Q: The target is thioredoxin: MASEKVLQLTDAEFDNAVQSDQPTLVDFWAPWCGPCKAIGPVIEDLAEEYEGKVAIAKMNVDDNPATPGKFGIRAIPTIILFKKGEVVDQVTGSVGKAQLVEMLGKVC

The starting minibinder is: SDDLREMRRLLREAEAAGNDPESEAFKKMRRLLKEKAGIDPDDLGFDEDDEEEKEIYAASIYYLFLLAMRAAQ

This is the structural model for those sequences.
């Protein structure tokens, strides 16, 4: 079960979440996607470590197809870092915690 | 429609085969993406010789096929 500190975003909530004062990192995933699930523990670690600094979120692309389409996501997993509604950085495929920490350093 | 029914059948077959990119169902999914949705799987830029990227490739093709199927509804 995902940590309670990981925000589960929906299409309806997305715009408000990424436009908030706090930067937001969004993991676009699906439950049938093995590589997506492999990143899960790293996302949970980051949510705990960056509490109060960066919102760490996941968006299930099976249940929420509009937002991935809006950002032209053609591969999963895809992780996008937002600040004030704008994309700061994006990575697709297999990434490790160190790479994500480096990415998060761009906003905190 | 008959196309939507066939797409649903392929999804079920691909899932039953564990989303194996070498399965017949998966090969048909790639063909339909290119022919019906205009999405060329080769444009994703993943290295098919890299086993880790192969899994990401397979997941991404399945995801794109779901998107194409929903757009056809």
């Amino acid at each position: 079960m995902a940590s309670e500190k990981v925000l589960q975003l929906t299409d309806a909530e997305f715009d408000n979440a990424v436009q908030s004062d706090q930067p937001t990192l969004v993991d676009f995933w699906a439950p049938w996607c093995g590589p997506c699930k492999a990143i899960g523990p790293v996302i949970e670690d980051l949510a705990e470590e960056y509490e109060g600094k960066v919102a760490i979120a996941k968006m299930n692309v099976d249940d929420n197809p509009a937002t991935p389409g809006k950002f032209g996501i053609r591969a999963i997993p895809t992780i996008i870092l937002f600040k004030k509604g704008e994309v700061v950085d994006q990575v697709t495929g297999s990434v490790g915690k160190a790479q994500l920490v480096e990415m998060l350093g761009k906003v905190c | 429609s008959d196309d939507l029914r066939e797409m649903r059948r392929l999804l079920r077959e691909a899932e039953a085969a564990g989303n194996d990119p070498e399965s017949e169902a998966f090969k048909k999914m790639r063909r339909l993406l290119k022919e019906k949705a205009g999405i060329d799987p080769d444009d994703l830029g993943f290295d098919e010789d890299d086993e880790e990227e192969k899994e990401i490739y397979a997941a991404s093709i399945y995801y794109l096929f779901l998107l194409a199927m929903r757009a056809a509804q």

A: All structures and outcomes here are computed predictions about the binding interface, not measurements.

Q: Suppose the binder has leucine 44 to tyrosine, serine 60 to glutamate and tyrosine 63 to proline. On the target, the leucine touches Arg74, the serine meets Ala75 and hydrogen-bonds to the Ile76 backbone, and the tyrosine lies against Val61, Pro68, Ile73, Arg74 and Ile76. Is it a poorer binder?

A: Yes, a far poorer one is predicted, with no reliable bound arrangement. Proline probably disturbs the binder's third helix while removing a broad aromatic contact, though the other swaps may also hurt.

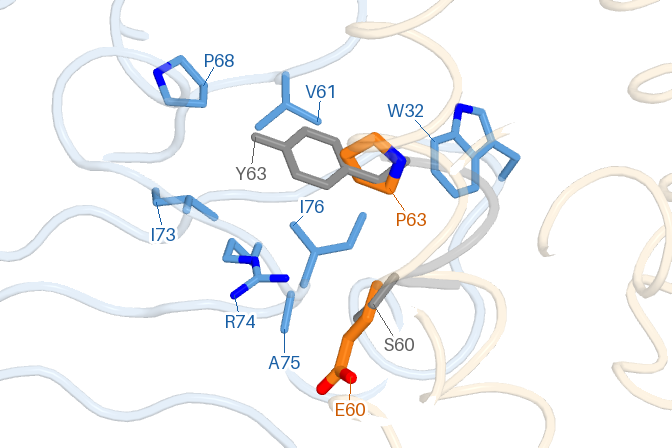
Tyrosine 63 to proline and serine 60 to glutamate, overlaid on the earlier pose near target Ile73 and Ile76, with old side chains gray, new ones orange and target residues blue. Each close-up shows one of several predicted models, with close polar atoms joined by dashes; only those that persist from model to model count as bonds in the text.

Q: Could glutamate 55 to alanine, tyrosine 63 to phenylalanine and leucine 67 to glutamine tighten the starting binder's hold? The glutamate touches target Pro35, the tyrosine hydrogen-bonds to the target's Ile73 backbone, and the leucine grazes target Pro65 and Ile73.

A: Yes, the predicted hold is tighter, making this the best design so far. Binder Ala55 and Phe63 keep the old packing, though the bond to target Ile73 goes. Binder Gln67 rests on target Pro65 and hydrogen-bonds to its backbone, a plausible source of the gain.

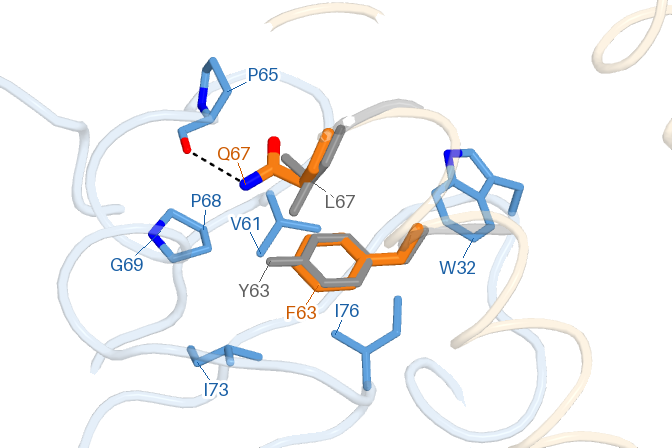
Tyrosine 63 to phenylalanine and leucine 67 to glutamine, near target Pro65, Pro68 and Ile73.

Q: Does adding leucine 44 to asparagine, isoleucine 56 to glutamine and leucine 66 to methionine improve or worsen binding? On the target, the first touches Arg74, the second covers Pro35, Gly93 and Ser94, and the third brushes Trp32 and Asp62.

A: It greatly worsens predicted binding, and no dependable complex emerges. Polar glutamine may suit the surface around target Pro35 poorly, but the swaps' effects cannot be separated.

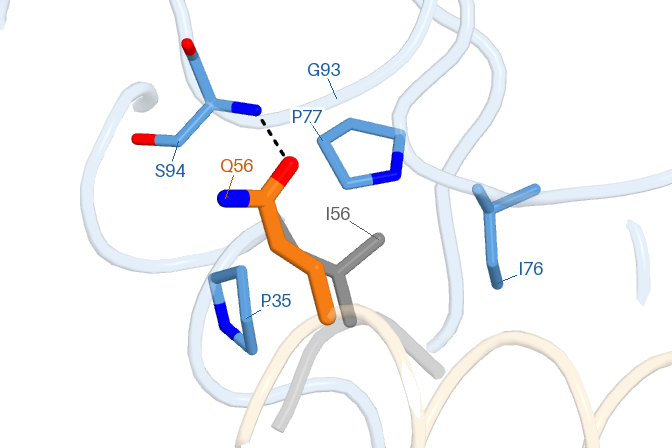
Isoleucine 56 to glutamine, near target Pro35, Gly93 and Ser94.

Q: Binder Ala59 sits against target Cys33, and binder Ser60 against target Ala75 and Ile76. With alanine 59 to serine and serine 60 to asparagine, is the binder less sticky?

A: Yes, it is modelled as less sticky. Both positions keep their contacts, but others shift. Binder Leu44 and Phe46 leave target Arg74 and Ala75, binder Phe63 trades target Pro68 for Trp32 and Ala75, and binder Asn19 bonds to the target's Trp32 backbone. The larger side chains may seat the helix differently.

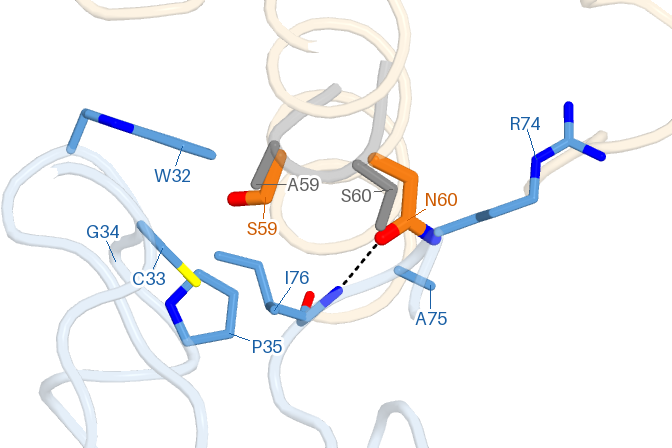
Alanine 59 to serine and serine 60 to asparagine, near target Cys33, Ala75 and Ile76.

Q: Suppose we make alanine 55 to valine, beside target Pro35, and glutamine 67 to tryptophan, where the binder bonds to target Pro65. Would the binder be poorer?

A: Yes, it is expected to be poorer. Both retain their contacts, and binder Trp67 also reaches target Gly69, so the contacts do not explain the decline.

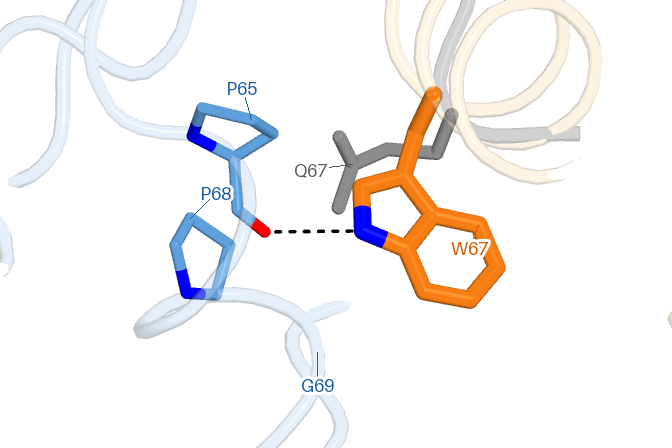
Glutamine 67 to tryptophan, near target Pro65, Pro68 and Gly69.

Q: Could isoleucine 56 to methionine, phenylalanine 63 to tyrosine and glutamine 67 to arginine give a tighter hold? They currently meet the target around Pro35, Ile73 and Pro65, respectively.

A: No, the computed hold is looser. Binder Met56 adds target Pro77, while binder Tyr63 gains target Trp32 but loses Pro68 and Arg74. Binder Arg67 leaves target Pro65 to bond with the Ile73 backbone. Losing contact with the target's Pro65 and Pro68 may outweigh the additions.

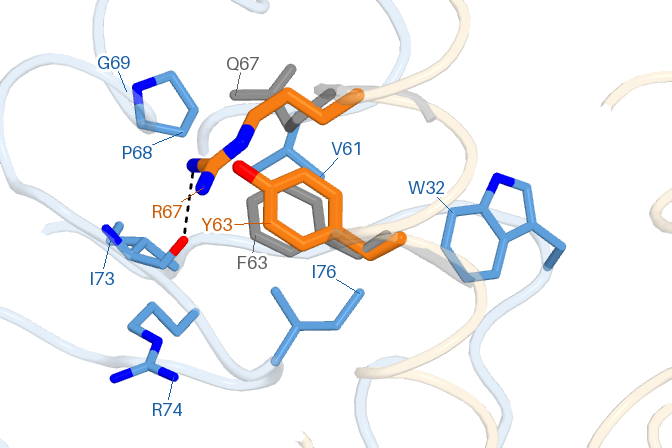
Phenylalanine 63 to tyrosine and glutamine 67 to arginine, near target Trp32, Pro68 and Ile73.

Q: Do glutamate 52 to asparagine, alanine 59 to leucine and glutamine 67 to isoleucine improve or worsen binding? On the target, the glutamate hydrogen-bonds to Ser94, the alanine touches Cys33, and the glutamine bonds to Pro65.

A: They worsen predicted binding severely, leaving the binder's placement uncertain. Leucine may be too large beside target Cys33, and isoleucine's side chain cannot form hydrogen bonds.

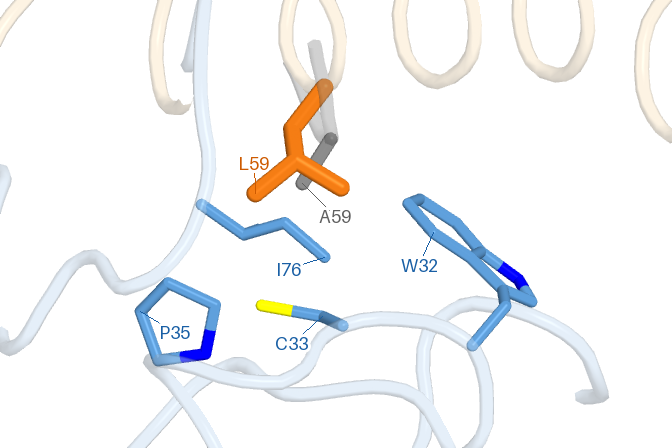
Alanine 59 to leucine, near target Trp32, Cys33 and Pro35.

Q: Binder Asp40, in a loop, skims target Arg74. With aspartate 40 to tryptophan, plus alanine 59 to methionine against target Cys33, does the binder become less sticky?

A: Yes, far less sticky in the prediction, with no convincing docked position. This again suggests little room beside target Cys33, although the tryptophan could contribute.

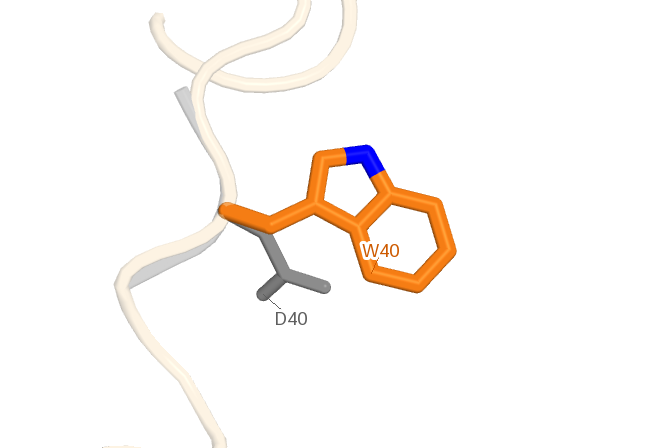
Aspartate 40 to tryptophan, overlaid on the earlier pose, with no target residue close enough to draw.

Q: Suppose the binder carries glutamate 52 to aspartate, alanine 55 to glutamine and isoleucine 56 to tyrosine, in the stretch covering target Pro35, Gly93 and Ser94. Would it bind more poorly?

A: Yes, predicted binding is much poorer. Binder Asp52 loses target Ser94, binder Gln55 still touches target Pro35, and binder Tyr56 adds target Pro77. The extra bulk around target Pro35 may spoil the fit despite reaching more surface.

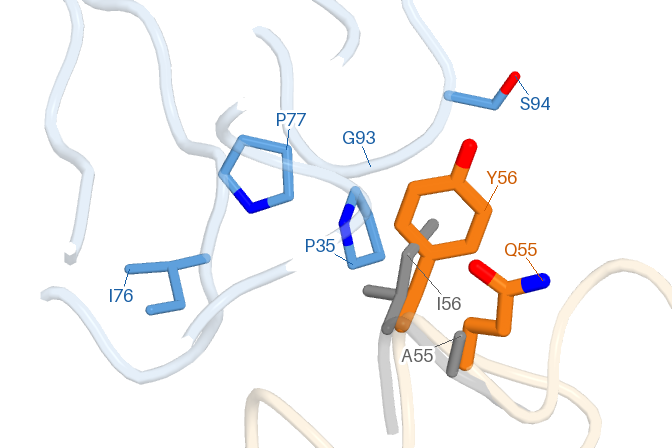
Isoleucine 56 to tyrosine and alanine 55 to glutamine, near target Pro35, Pro77 and Ser94.

Q: Could arginine 30 to lysine, glutamate 52 to aspartate and serine 60 to threonine tighten the hold? The arginine, in the second helix, has no lasting target contact; the others bond to target Ser94 and Ile76, respectively.

A: No, the predicted hold stays similar, so these swaps are not kept. Binder Thr60 preserves serine's contacts, probably because it also offers a small hydroxyl side chain. Bonds to target Ser94 and Pro65 disappear, as does loop packing on target Arg74 and Ala75. Perhaps in compensation, binder Phe63 reaches target Trp32 and binder Arg70 bonds to the target's Val61 backbone.

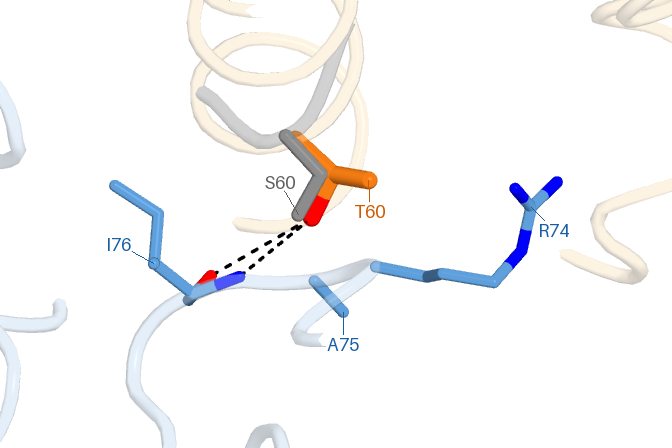
Serine 60 to threonine, near target Arg74, Ala75 and Ile76.

Q: Do aspartate 43 to glutamine, alanine 59 to serine and arginine 70 to asparagine improve or worsen binding? On the target, the aspartate grazes Arg74, the alanine meets Cys33, and the arginine touches Pro65 and forms a salt bridge and backbone hydrogen bond with Asp62.

A: They sharply worsen modelled binding, and no trustworthy pose remains. Short, neutral asparagine cannot replace the salt bridge, and serine may be unwelcome against target Cys33.

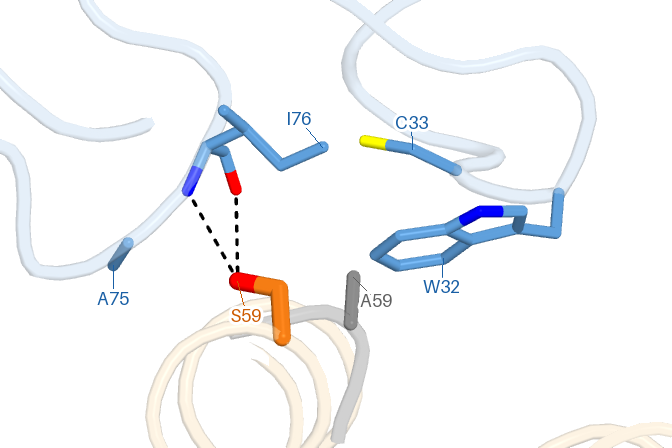
Alanine 59 to serine, near target Trp32, Cys33 and Ile76.

Q: With just glutamate 52 to aspartate, at target Ser94, and phenylalanine 63 to tyrosine, in the target's patch around Ile73, is the binder less sticky?

A: No, it is predicted to be about equally sticky, and the best design so far stands. Binder Asp52 loses target Ser94, while binder Tyr63 keeps the ring's packing and bonds to the target's Ile73 backbone. Either these changes cancel or neither matters much.

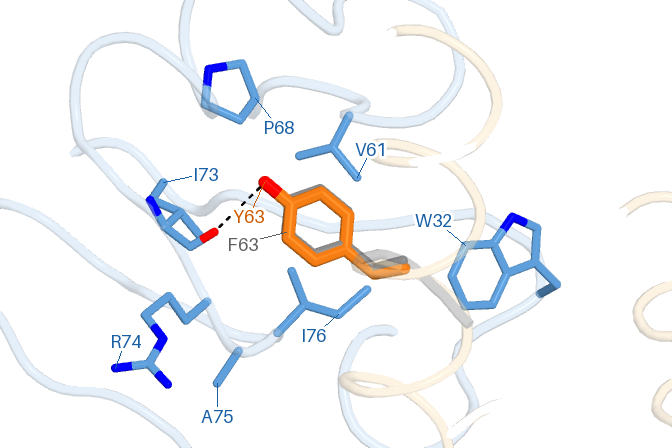
Phenylalanine 63 to tyrosine, near target Val61, Pro68 and Ile73.

Q: Suppose we make asparagine 19 to tyrosine, in a loop without steady target contact, and leucine 66 to lysine, which only brushes target Trp32 and Asp62. Would the binder be poorer?

A: No, it is predicted to be far better, and becomes the best design so far. Binder Tyr19 lies against target Trp32, and binder Lys66 takes over the salt bridge to target Asp62 from binder Arg70. Covering the tryptophan ring and pairing the charge from a new position may both help.

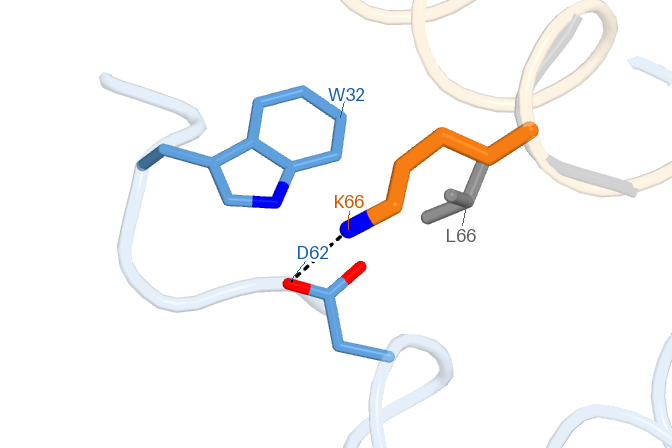
Leucine 66 to lysine, near target Trp32 and Asp62.

Q: Could leucine 44 to proline, phenylalanine 63 to leucine and arginine 70 to leucine tighten that design's hold? On the target, the first touches Arg74, the second spans Val61, Pro68, Ile73, Arg74 and Ile76, and the third meets Pro65 and the Asp62 backbone.

A: No, the computed hold is much looser. Binder Pro44 loses contact, and binder Leu63 reaches only target Ala75 and Ile76. Binder Leu70 still touches target Pro65, but bonds to the target's Asp62 and Pro65 backbones vanish. Leucine probably replaces neither the broad ring nor arginine's polar tip.

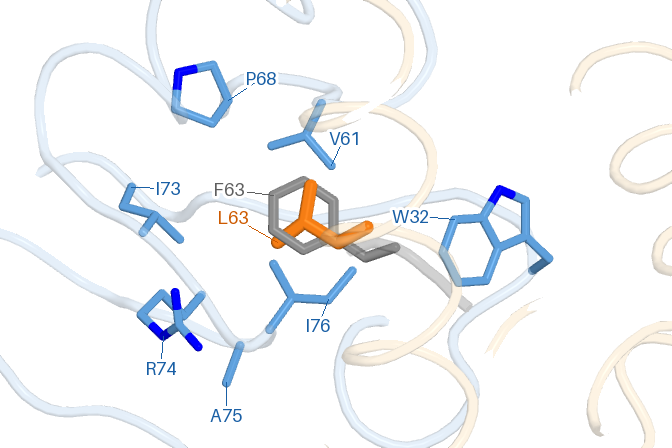
Phenylalanine 63 to leucine, near target Val61, Ala75 and Ile76.

Q: Do serine 60 to tryptophan, lysine 66 to histidine and glutamine 67 to isoleucine improve or worsen binding? The present residues make polar links to target Ile76, Asp62 and Pro65, respectively.

A: They worsen predicted binding greatly, with no clear way to dock. All these links are put at risk, and tryptophan likely cannot fit where serine approaches the target's backbone.

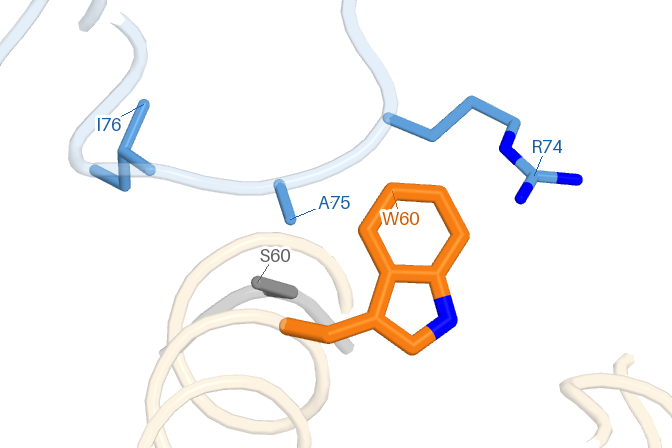
Serine 60 to tryptophan, near target Arg74, Ala75 and Ile76.

Q: With aspartate 40 to asparagine, glutamate 52 to alanine and phenylalanine 63 to valine, is the binder less sticky? On the target, the aspartate skims Arg74, the glutamate bonds to Ser94, and the ring covers the Ile73 patch.

A: Yes, it is expected to be far less sticky, and its placement is unresolved. Valine is the likeliest cause, being small for that patch and less suited to a helix.

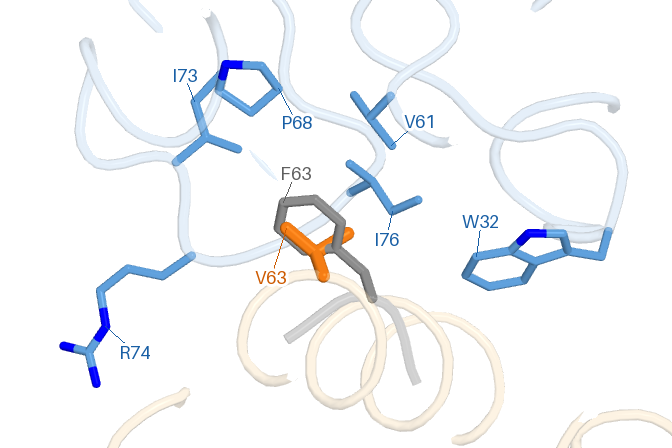
Phenylalanine 63 to valine, near target Val61, Pro68 and Ile73.

Q: Suppose the swaps are glutamate 48 to leucine, glutamate 51 to proline and isoleucine 56 to valine. Neither glutamate steadily touches the target, while the isoleucine covers target Pro35, Gly93 and Ser94. Would the binder be poorer?

A: No, a better binder is predicted, and these swaps are kept. Binder Val56 retains target Pro35 and Gly93, while binder Leu48 and Pro51 make no steady contact. The contacts do not explain the gain, though proline may suit the start of the third helix.

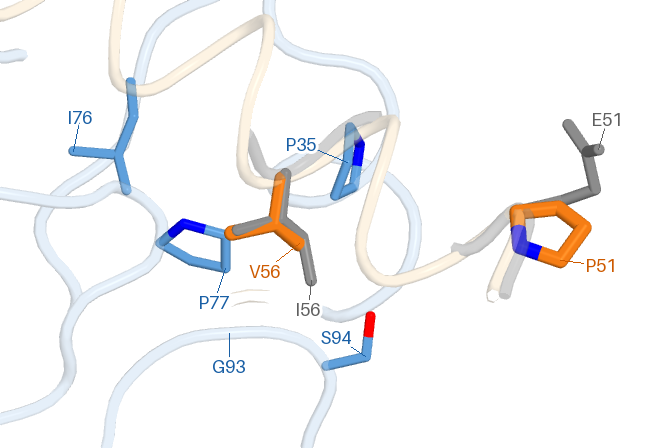
Isoleucine 56 to valine and glutamate 51 to proline, with target Pro35, Gly93 and Ser94.

Q: Which design is best overall?

A: The one carrying Tyr19, Leu48, Pro51, Ala55, Val56, Phe63, Lys66 and Gln67, predicted to bind far better than the start: SDDLREMRRLLREAEAAGYDPESEAFKKMRRLLKEKAGIDPDDLGFDLDDPEEKAVYAASIYFLFKQAMRAAQ

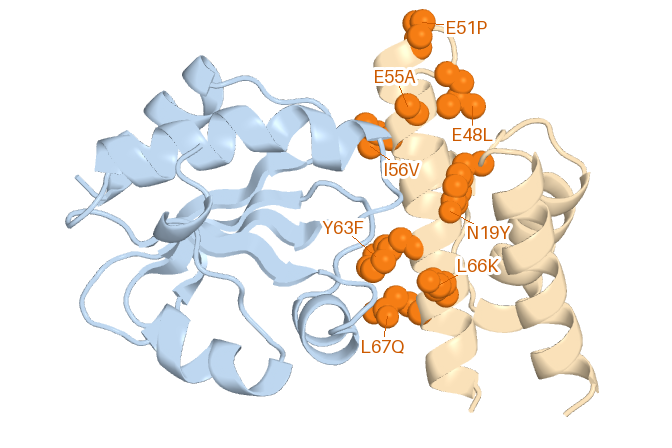
The whole final complex, with the target pale blue, the binder pale orange and side chains that differ from the start as orange spheres.

Q: What does this target want from a binder?

A: The predictions favor a closely seated third helix, with an aromatic ring at binder position 63 against target Val61, Pro68, Ile73 and Ile76. They favor compact nonpolar residues at binder positions 55 and 56 over target Pro35, alanine at 59 against target Cys33, and serine or threonine at 60 to bond with the target's Ile76 backbone.

Around that core, they favor binder Tyr19 and Tyr62 against target Trp32, binder Lys66 pairing with target Asp62, and binder Gln67 and Arg70 bonding to the nearby target backbone. Binder Leu44, Phe46 and Leu64 supply nonpolar cover for target Arg74 and Ala75.

Because the swaps come in groups, individual preferences remain inferences. Still, the predictions argue against extra bulk at binder positions 55, 56, 59 and 60, stripping the polar groups from 67 and 70, and giving up the ring at 63.